Designing a nanobody against a Clostridia copper chaperone

The target is a copper chaperone from Clostridia, possibly a single domain of it: MKISIKINNLNKSTDVTTIRNILTNEEGIVACEISKAKKEVQIVYDNLTISSEDIINLIEMAGYMIES

The starting nanobody, numbered sequentially rather than by an antibody scheme: QVQLQESGGGLVQAGGSLRLSCAASGRIFNFFIMGWYRQAPGKEREFVATILFNGVTNYADSVKGRFTISRDNAKNTVYLQMNSLKPEDTAVYYCAANVRYRSGGGTRPSYYNYWGQGTQVTVSS

The two are predicted to dock like this:
């Protein structure tokens, strides 16, 4: 499964680091691409292991504003 | 069962400092994200700061350079050091945690958000 998430406050290198640390430590995340320029994270995940709702919740709890 | 209890709030003059504490009950250091949020009257709850399991921190732009989040694993406690306080920082401050829970081995983990009851911070001019 693949999801693309727009994040309004993805502005700094520390934001990229934070989001990468969240995703790379969760089971079921296969790959992610983070673009400050596009304010976007593209995530390939196994939906039998982690849901898109769980992914969104983790990013939001870390302080990021997700554009629907 | 996870319970979060905030302390350290109070009344302080502008330019002053406060240190908030959030004590977690039980053996909960499976938490992935802990942080602080705040809510001023008539406003939505807003992000203040987070600390990840590996010590990586993130701050709202409005508090960066003035607030510092830290963690003491031995005490199961997360702190928010608030310096150079402004009247705009007046709010109820909430501790929050995301805890990953895995039941029954081979099943999909669950992610639970826990919130404290809040502690009032009032900054007078």
């Amino acid at each position: 499964m693949k999801i693309s998430i727009k994040i309004n406050n993805l502005n700094k290198s520390t934001d990229v680091t934070t989001i990468r640390n969240i995703l790379t430590n969760e089971e079921g995340i296969v790959a992610c691409e983070i673009s400050k320029a596009k304010k976007e994270v593209q995530i390939v995940y196994d939906n039998l292991t982690i849901s898109s709702e769980d992914i969104i919740n983790l990013i939001e709890m870390a302080g990021y504003m997700i554009e629907s | 069962q996870v319970q979060l209890q905030e302390s350290g709030g109070g009344l302080v003059q502008a330019g002053g400092s406060l240190r908030l504490s959030c004590a977690a009950s039980g053996r909960i250091f499976n938490f992935f994200i802990m942080g602080w949020y705040r809510q001023a009257p008539g406003k939505e709850r807003e992000f203040v700061a987070t600390i990840l399991f590996n010590g990586v921190t993130n701050y709202a732009d409005s508090v960066k350079g003035r607030f510092t989040i830290s963690r003491d694993n031995a005490k199961n406690t997360v702190y928010l050091q608030m310096n150079s306080l402004k009247p705009e920082d007046t709010a109820v401050y909430y501790c929050a945690a995301n805890v990953r829970y895995r039941s029954g081995g081979g099943t999909r983990p669950s992610y639970y958000n826990y919130w404290g009851q809040g502690t009032q911070v009032t900054v007078s001019s």

All structures and binding effects here are computational predictions, not experimental measurements.

1. Problem: L52, in the binder's CDR2, rests against I22 on a target helix. What does L52F do to the starting design, our first reference? Solution: The modelled interface deteriorates, and leucine stays. The variant cannot be placed on the target with confidence, so its contacts are unknown. One possibility is that the ring needs more room than this spot offers.

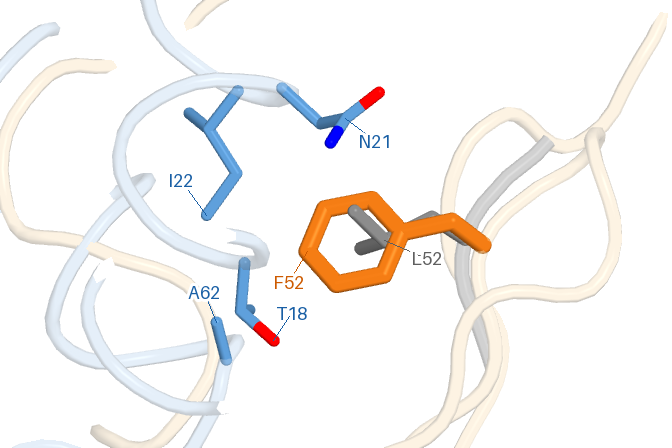
L52F laid onto the reference pose near target T18, N21, I22 and A62, with the old side chain gray, the new one orange and target residues blue. In every panel, a dashed line is a polar contact in that particular model; the text goes by what most predictions agree on, which may be fewer bonds.

2. Problem: P109, in the binder's CDR3, only grazes the target loop residue T49. How does P109I fare? Solution: Predicted affinity rises, and this design becomes the reference. I109 packs against target E27 and T49 and forms a backbone-to-backbone hydrogen bond with T49, while binder R108 shifts its packing from target T49 to S51. Unlike proline, isoleucine has a backbone NH and no constraining ring, which may help the two loops pair.

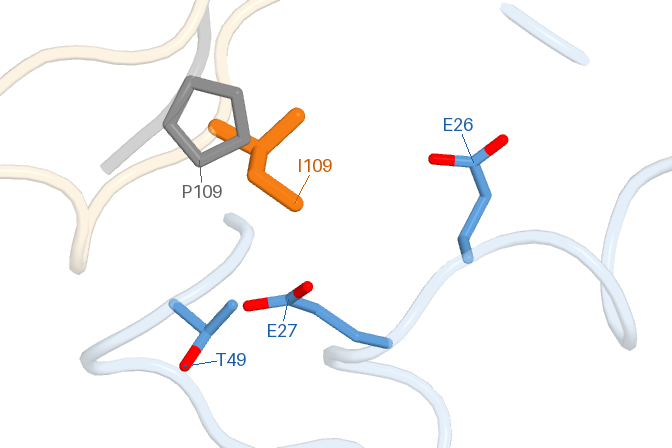
P109I with target E26, E27 and T49.

3. Problem: I33, in CDR1, lies against L58, M61 and A62 on a target helix. What happens with I33W? Solution: The replacement is predicted to be damaging and is dropped. W33 retains only M61 of those partners. Binder N58 gains contact with target T18, but binder Y37, T50 and N54 lose hydrogen bonds to the target's E60 backbone, A62 backbone and N21, respectively. The bulky ring probably keeps the helix from settling against the nanobody.

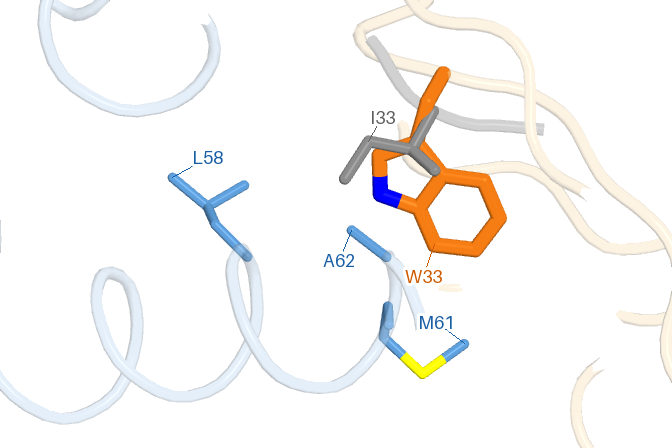
I33W with target L58, M61 and A62.

4. Problem: A96, at the base of CDR3, just reaches target M61. Does A96Y make a difference? Solution: Predicted affinity is about level, so the reference stands. Y96 packs against M61 and hydrogen-bonds to its backbone, but binder Y37 loses its own bond to that backbone, and binder I33 and R108 lose some packing. The gains and losses seem to cancel.

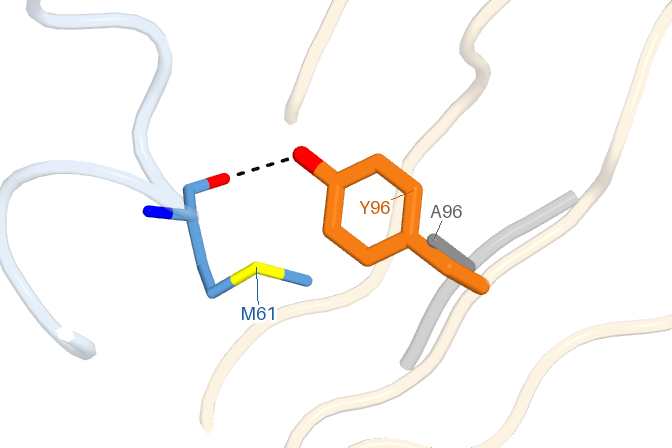
A96Y beside target M61.

5. Problem: T107, in CDR3, brushes target L48 and T49. What comes of an aromatic ring here, T107F? Solution: The replacement is predicted to be tolerated, without benefit, and is not kept. F107 merely skims T49, so the ring apparently finds little surface to cover. Binder R108 loses its packing with target I50 and S51 and its salt bridge to D54, at no evident net cost.

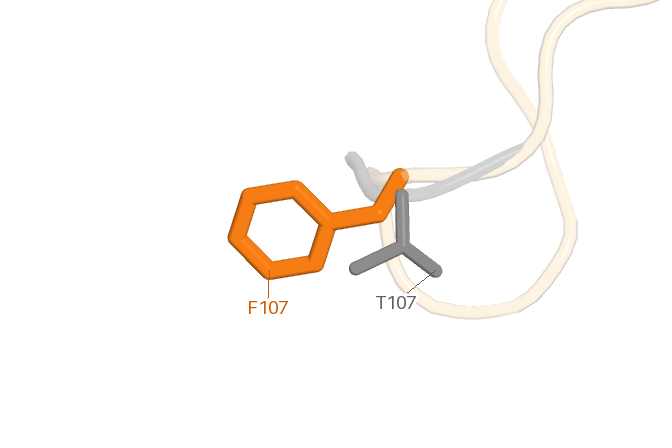
T107F, with no target residue close enough to draw.

6. Problem: Binder R108 hydrogen-bonds to the backbone of target N47, lies against I50 and S51, and forms a salt bridge with D54. What is the effect of R108L? Solution: Predicted affinity falls, and arginine remains. L108 makes only glancing contact with target L48, T49 and I50. Binder T107 gains a hydrogen bond to the target's L48 backbone, while binder N54 loses its bond to N21. Arginine's reach and charge may matter, although design 5 suggests that the salt bridge alone is not the explanation.

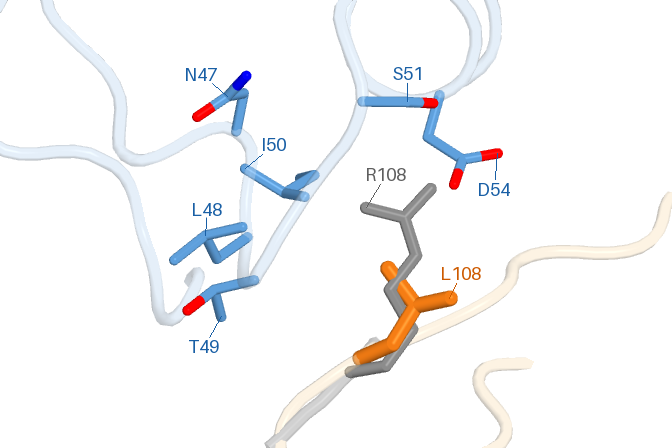
R108L with target N47, L48, T49, I50, S51 and D54.

7. Problem: Binder T107 still sits at the edge of target L48 and T49. How does a branched hydrophobic side chain, T107I, compare? Solution: The modelled interface is no better or worse, and threonine is retained. I107 touches the same pair just as lightly. Binder N54 loses its hydrogen bond to target N21, and binder Y111 its packing with target I50. Position 107 looks too peripheral for added hydrophobicity to count.

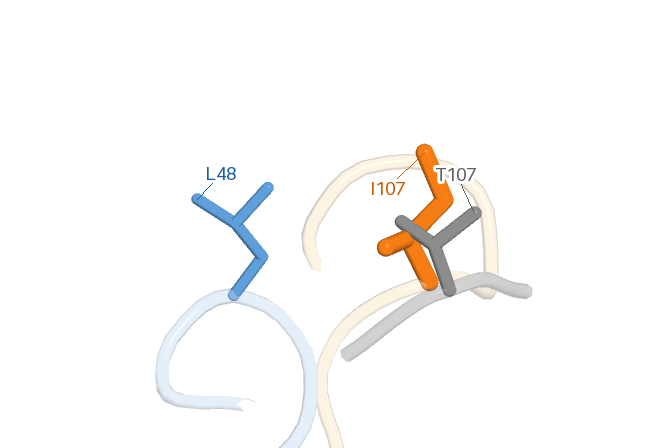
T107I beside target L48.

8. Problem: Binder I109 packs against target E27 and T49 and pairs with the T49 backbone. What does I109W bring? Solution: The modelled interface deteriorates, so the reference keeps isoleucine. W109 hydrogen-bonds to E27 but gives up the packing and the backbone pairing. Binder R108 gains a bond to the target's L48 backbone while losing I50, S51 and D54. Tryptophan is probably too large to let the loops lie together.

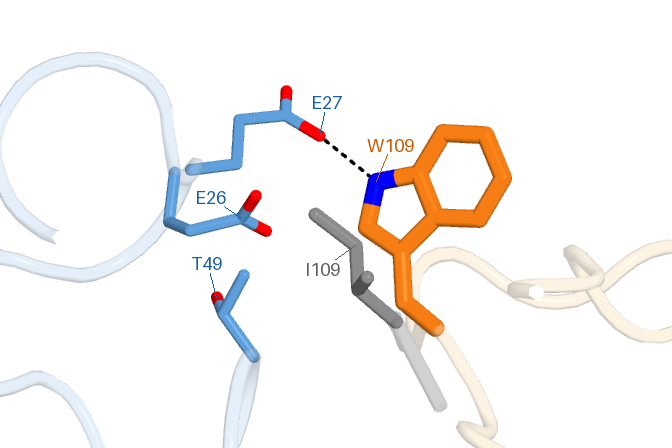
I109W with target E26, E27 and T49.

9. Problem: Y111, in CDR3, hydrogen-bonds to target E26 and nestles among E26, I50, D54 and L58. How does the interface respond to Y111R? Solution: Predicted affinity hardly moves, and tyrosine stays. R111 forms salt bridges with E26 and D54 and still packs against I50. Binder R100 gains a hydrogen bond to the target's N25 backbone, while binder I33, Y37 and R108 lose contacts. Between acidic residues, charge pairing plausibly makes up for the ring's packing.

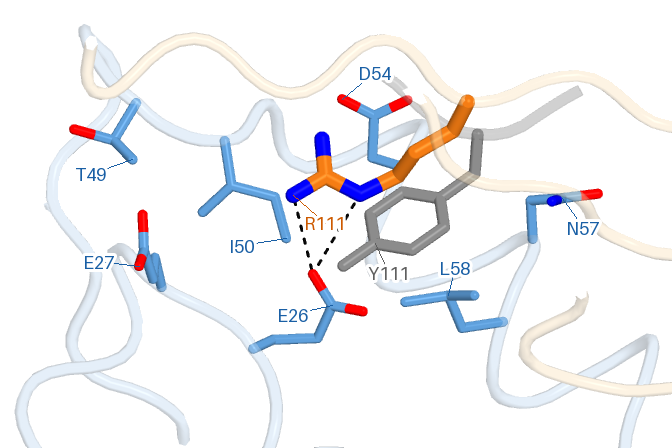
Y111R with target E26, E27, T49, I50, D54, N57 and L58.

10. Problem: Binder I33 contacts target L58, M61 and A62. What follows when I33A shortens it to a methyl group? Solution: Predicted affinity rises sharply, giving a new reference that carries P109I and I33A. A33 scarcely reaches M61, but binder T50 now hydrogen-bonds to the target's M61 backbone, binder L52 packs against target A62, and binder N98 bonds to target N57. Binder Y37 loses its bonds to the target backbone at E60 and M61, and binder F32 its contact with E26. Together with I33W, this suggests that a small residue lets the helix seat better against the surrounding positions.

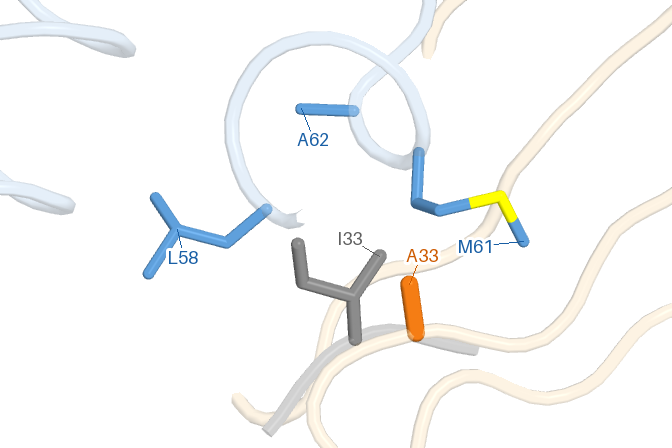
I33A with target L58, M61 and A62.

11. Problem: Binder L52 now touches both I22 and A62 of the target. Where does L52V lead? Solution: The replacement is predicted to be advantageous and joins the reference. V52 keeps both partners. Binder F32 and F53 gain packing with target E26 and N25, respectively, and binder N58 a hydrogen bond to target Y64, while binder Y37, N98 and R100 lose contacts. A compact side chain may let its neighbors approach the target, which also fits L52F.

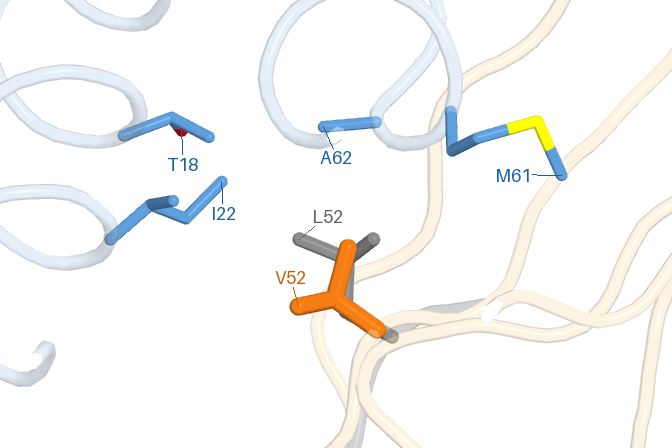
L52V with target T18, I22, M61 and A62.

12. Problem: G105, in CDR3, has no lasting contact with the target. Does G105S matter? Solution: The modelled interface is essentially unchanged, and the reference stands. Serine finds no steady partner either, presumably because this part of the loop lies away from the target.

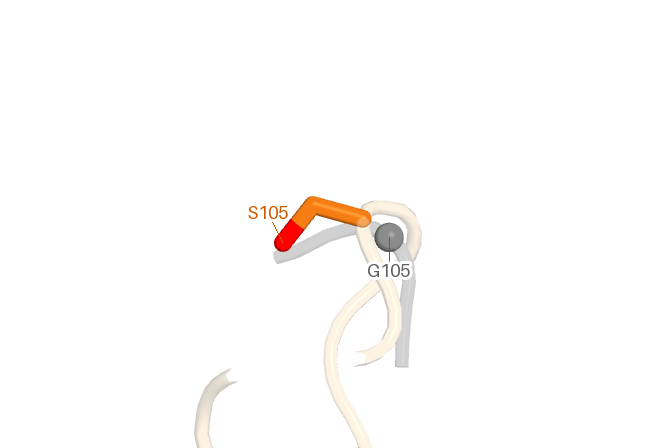
G105S, with no target residue near enough to show.

13. Problem: F32, in CDR1, packs against target I22, E26 and L58. What happens with F32M, which is hydrophobic but flexible? Solution: Predicted affinity falls steeply, and phenylalanine is kept. M32 holds on to L58 alone, and binder Y111 loses target I50. Binder N98 and R100 regain polar contacts with target N57 and E27, but these do not compensate. The broad, rigid ring likely bridges the target's helices in a way methionine cannot.

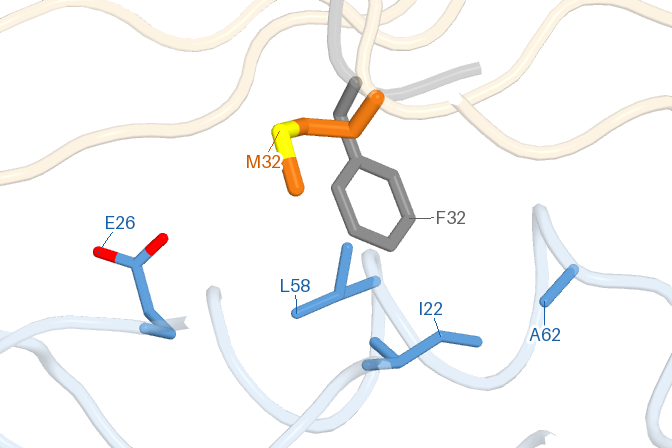
F32M with target I22, E26, L58 and A62.

14. Problem: I28, in CDR1, makes no consistent target contact. What does the more polar I28T do? Solution: It is predicted to be neutral and is not carried forward. T28 also stays clear of the target, which probably explains the indifference.

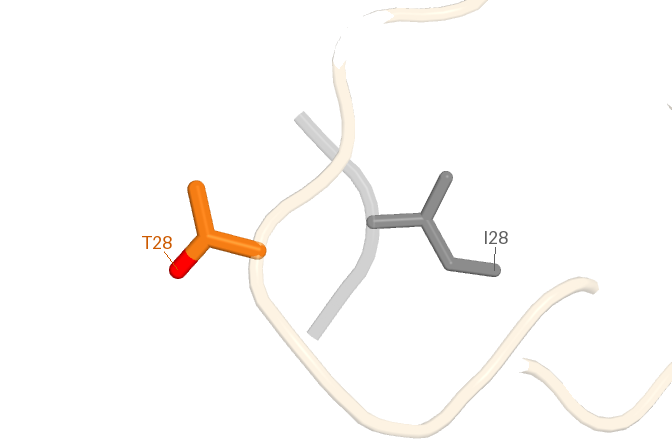
I28T, with no target residue within drawing range.

15. Problem: Binder N58, in CDR2, hydrogen-bonds to target Y64 and to the backbone of A62. How does N58H fare? Solution: The modelled interface deteriorates badly, so asparagine remains. H58 leans on target G63 and Y64 but makes neither hydrogen bond, and binder V52 loses its packing with target I22. Histidine can donate and accept hydrogen bonds too, but its ring seems to have an unsuitable geometry for the end of this helix.

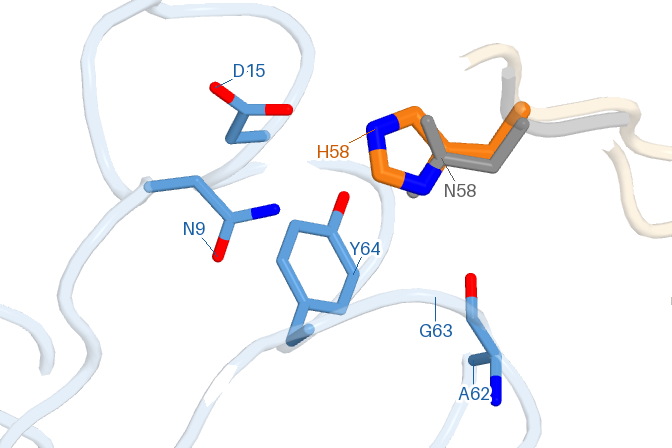
N58H with target N9, D15, A62, G63 and Y64.

16. Problem: S110, in CDR3, lightly touches target D54. What is the result of S110V? Solution: Predicted affinity holds steady, and the reference keeps serine. V110 is just as marginally in contact with D54, suggesting that neither side chain contributes much.

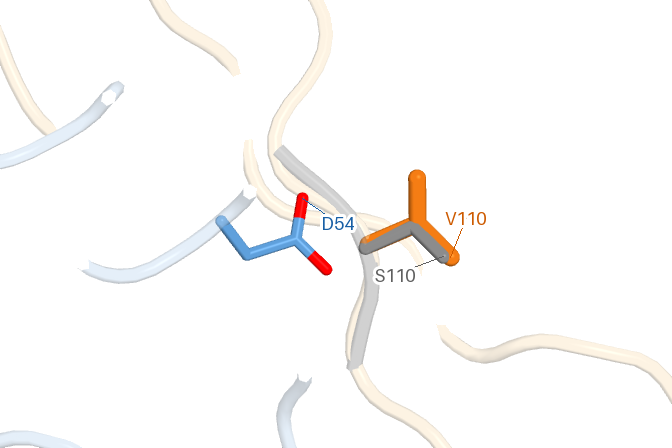
S110V beside target D54.

17. Problem: Binder F32 spans target I22, E26 and L58. What about a small polar replacement, F32N? Solution: It is predicted to be damaging and is set aside. N32 hydrogen-bonds to the L58 backbone but loses the ring's packing. Binder Y37, N98 and R100 gain contacts, while binder I109 and Y111 lose packing with target E27 and I50, respectively. As with methionine, the likely cost is the missing bridge between the helices.

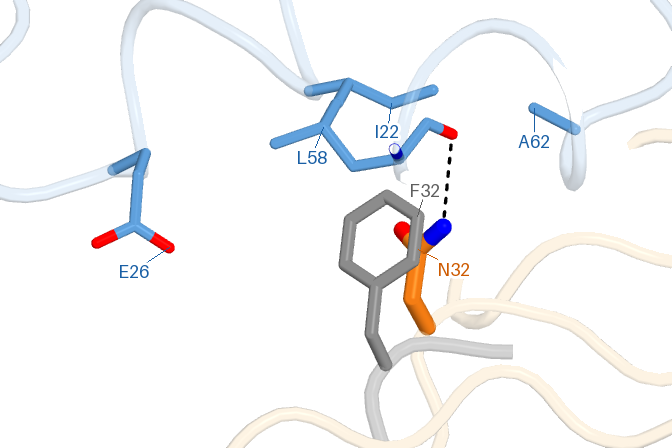
F32N with target I22, E26, L58 and A62.

18. Problem: F53, in CDR2, rests on target N25. What changes when F53Y adds a hydroxyl? Solution: The modelled interface comes out about even, leaving the reference in place. Y53 only skims target I22, N25 and E26, and binder Y37 picks up packing with target M61. The hydroxyl appears to find no partner that would reward it.

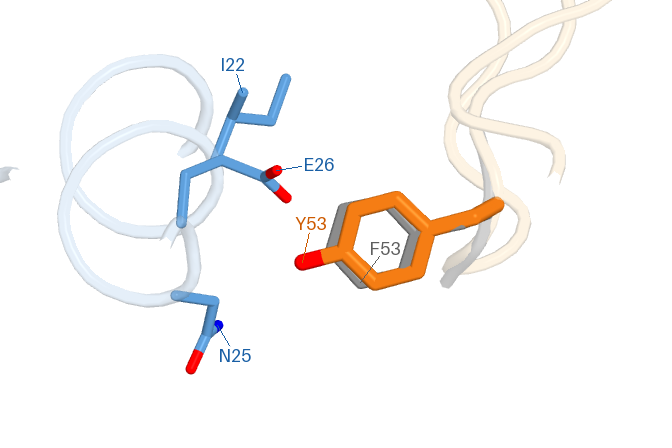
F53Y with target I22, N25 and E26.

19. Problem: In the current reference, binder R108 only grazes target L48 and T49. What does R108N do? Solution: Predicted affinity falls by a large margin, and arginine stays. N108 brushes T49, and binder Y111 loses a backbone hydrogen bond to target N57. These small changes do not explain so large an effect. Leucine and asparagine both shorten the side chain and remove a positive charge near an acidic surface, but that link is only a guess.

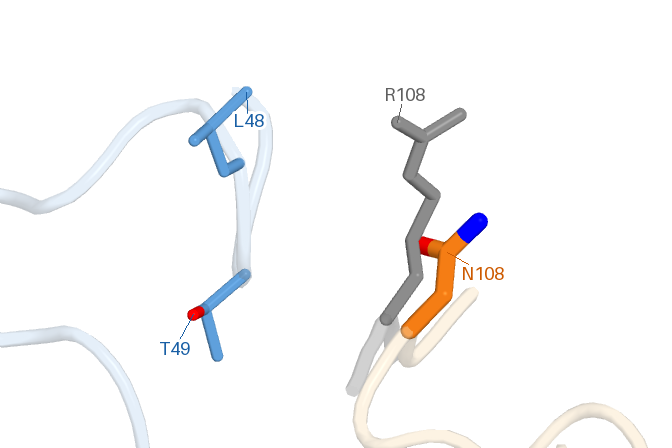
R108N with target L48 and T49.

The best design overall is design 11, which combines I33A, L52V and P109I. Its interface is modelled with confidence, and its predicted binding is far better than that of the starting nanobody.

Its sequence: QVQLQESGGGLVQAGGSLRLSCAASGRIFNFFAMGWYRQAPGKEREFVATIVFNGVTNYADSVKGRFTISRDNAKNTVYLQMNSLKPEDTAVYYCAANVRYRSGGGTRISYYNYWGQGTQVTVSS

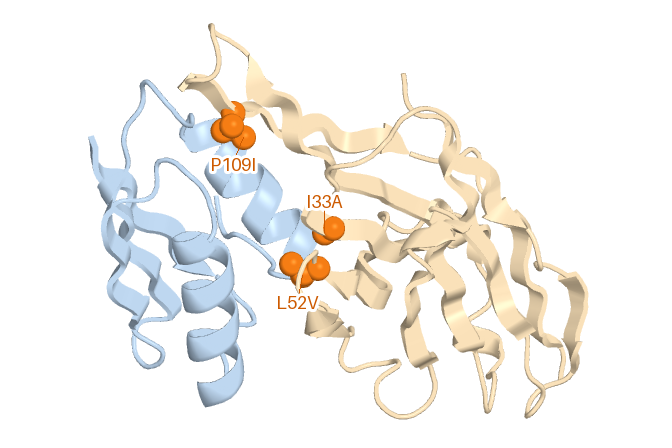
The whole final complex, with the target pale blue, the binder pale orange and the side chains that differ from the start as orange spheres.

The predictions favor a binder that fits closely over the target's helical patch of I22, L58, M61 and A62. On the binder, that means phenylalanine at 32 to span the helices, a small alanine at 33 and a compact valine at 52. Asparagine is favored at 58, where it hydrogen-bonds to the target's A62 backbone and Y64.

In CDR3, the predictions favor isoleucine at 109, paired with the backbone of target T49, and arginine at 108, for reasons the contacts leave unclear. Position 111 accepts tyrosine or arginine between target E26 and D54. Binder R100 and R102 form salt bridges with target E26 and E27, and binder T50 and N113 hydrogen-bond to the helix carrying M61, though no replacement tests these positions.

The changes to avoid, by these predictions, are bulky aromatics at binder positions 33, 52 and 109, histidine at 58, and the loss of F32 or R108. The replacements tried at 28, 53, 96, 105, 107 and 110 offer no predicted gain. Against this target's helices, making room is favored over adding bulk.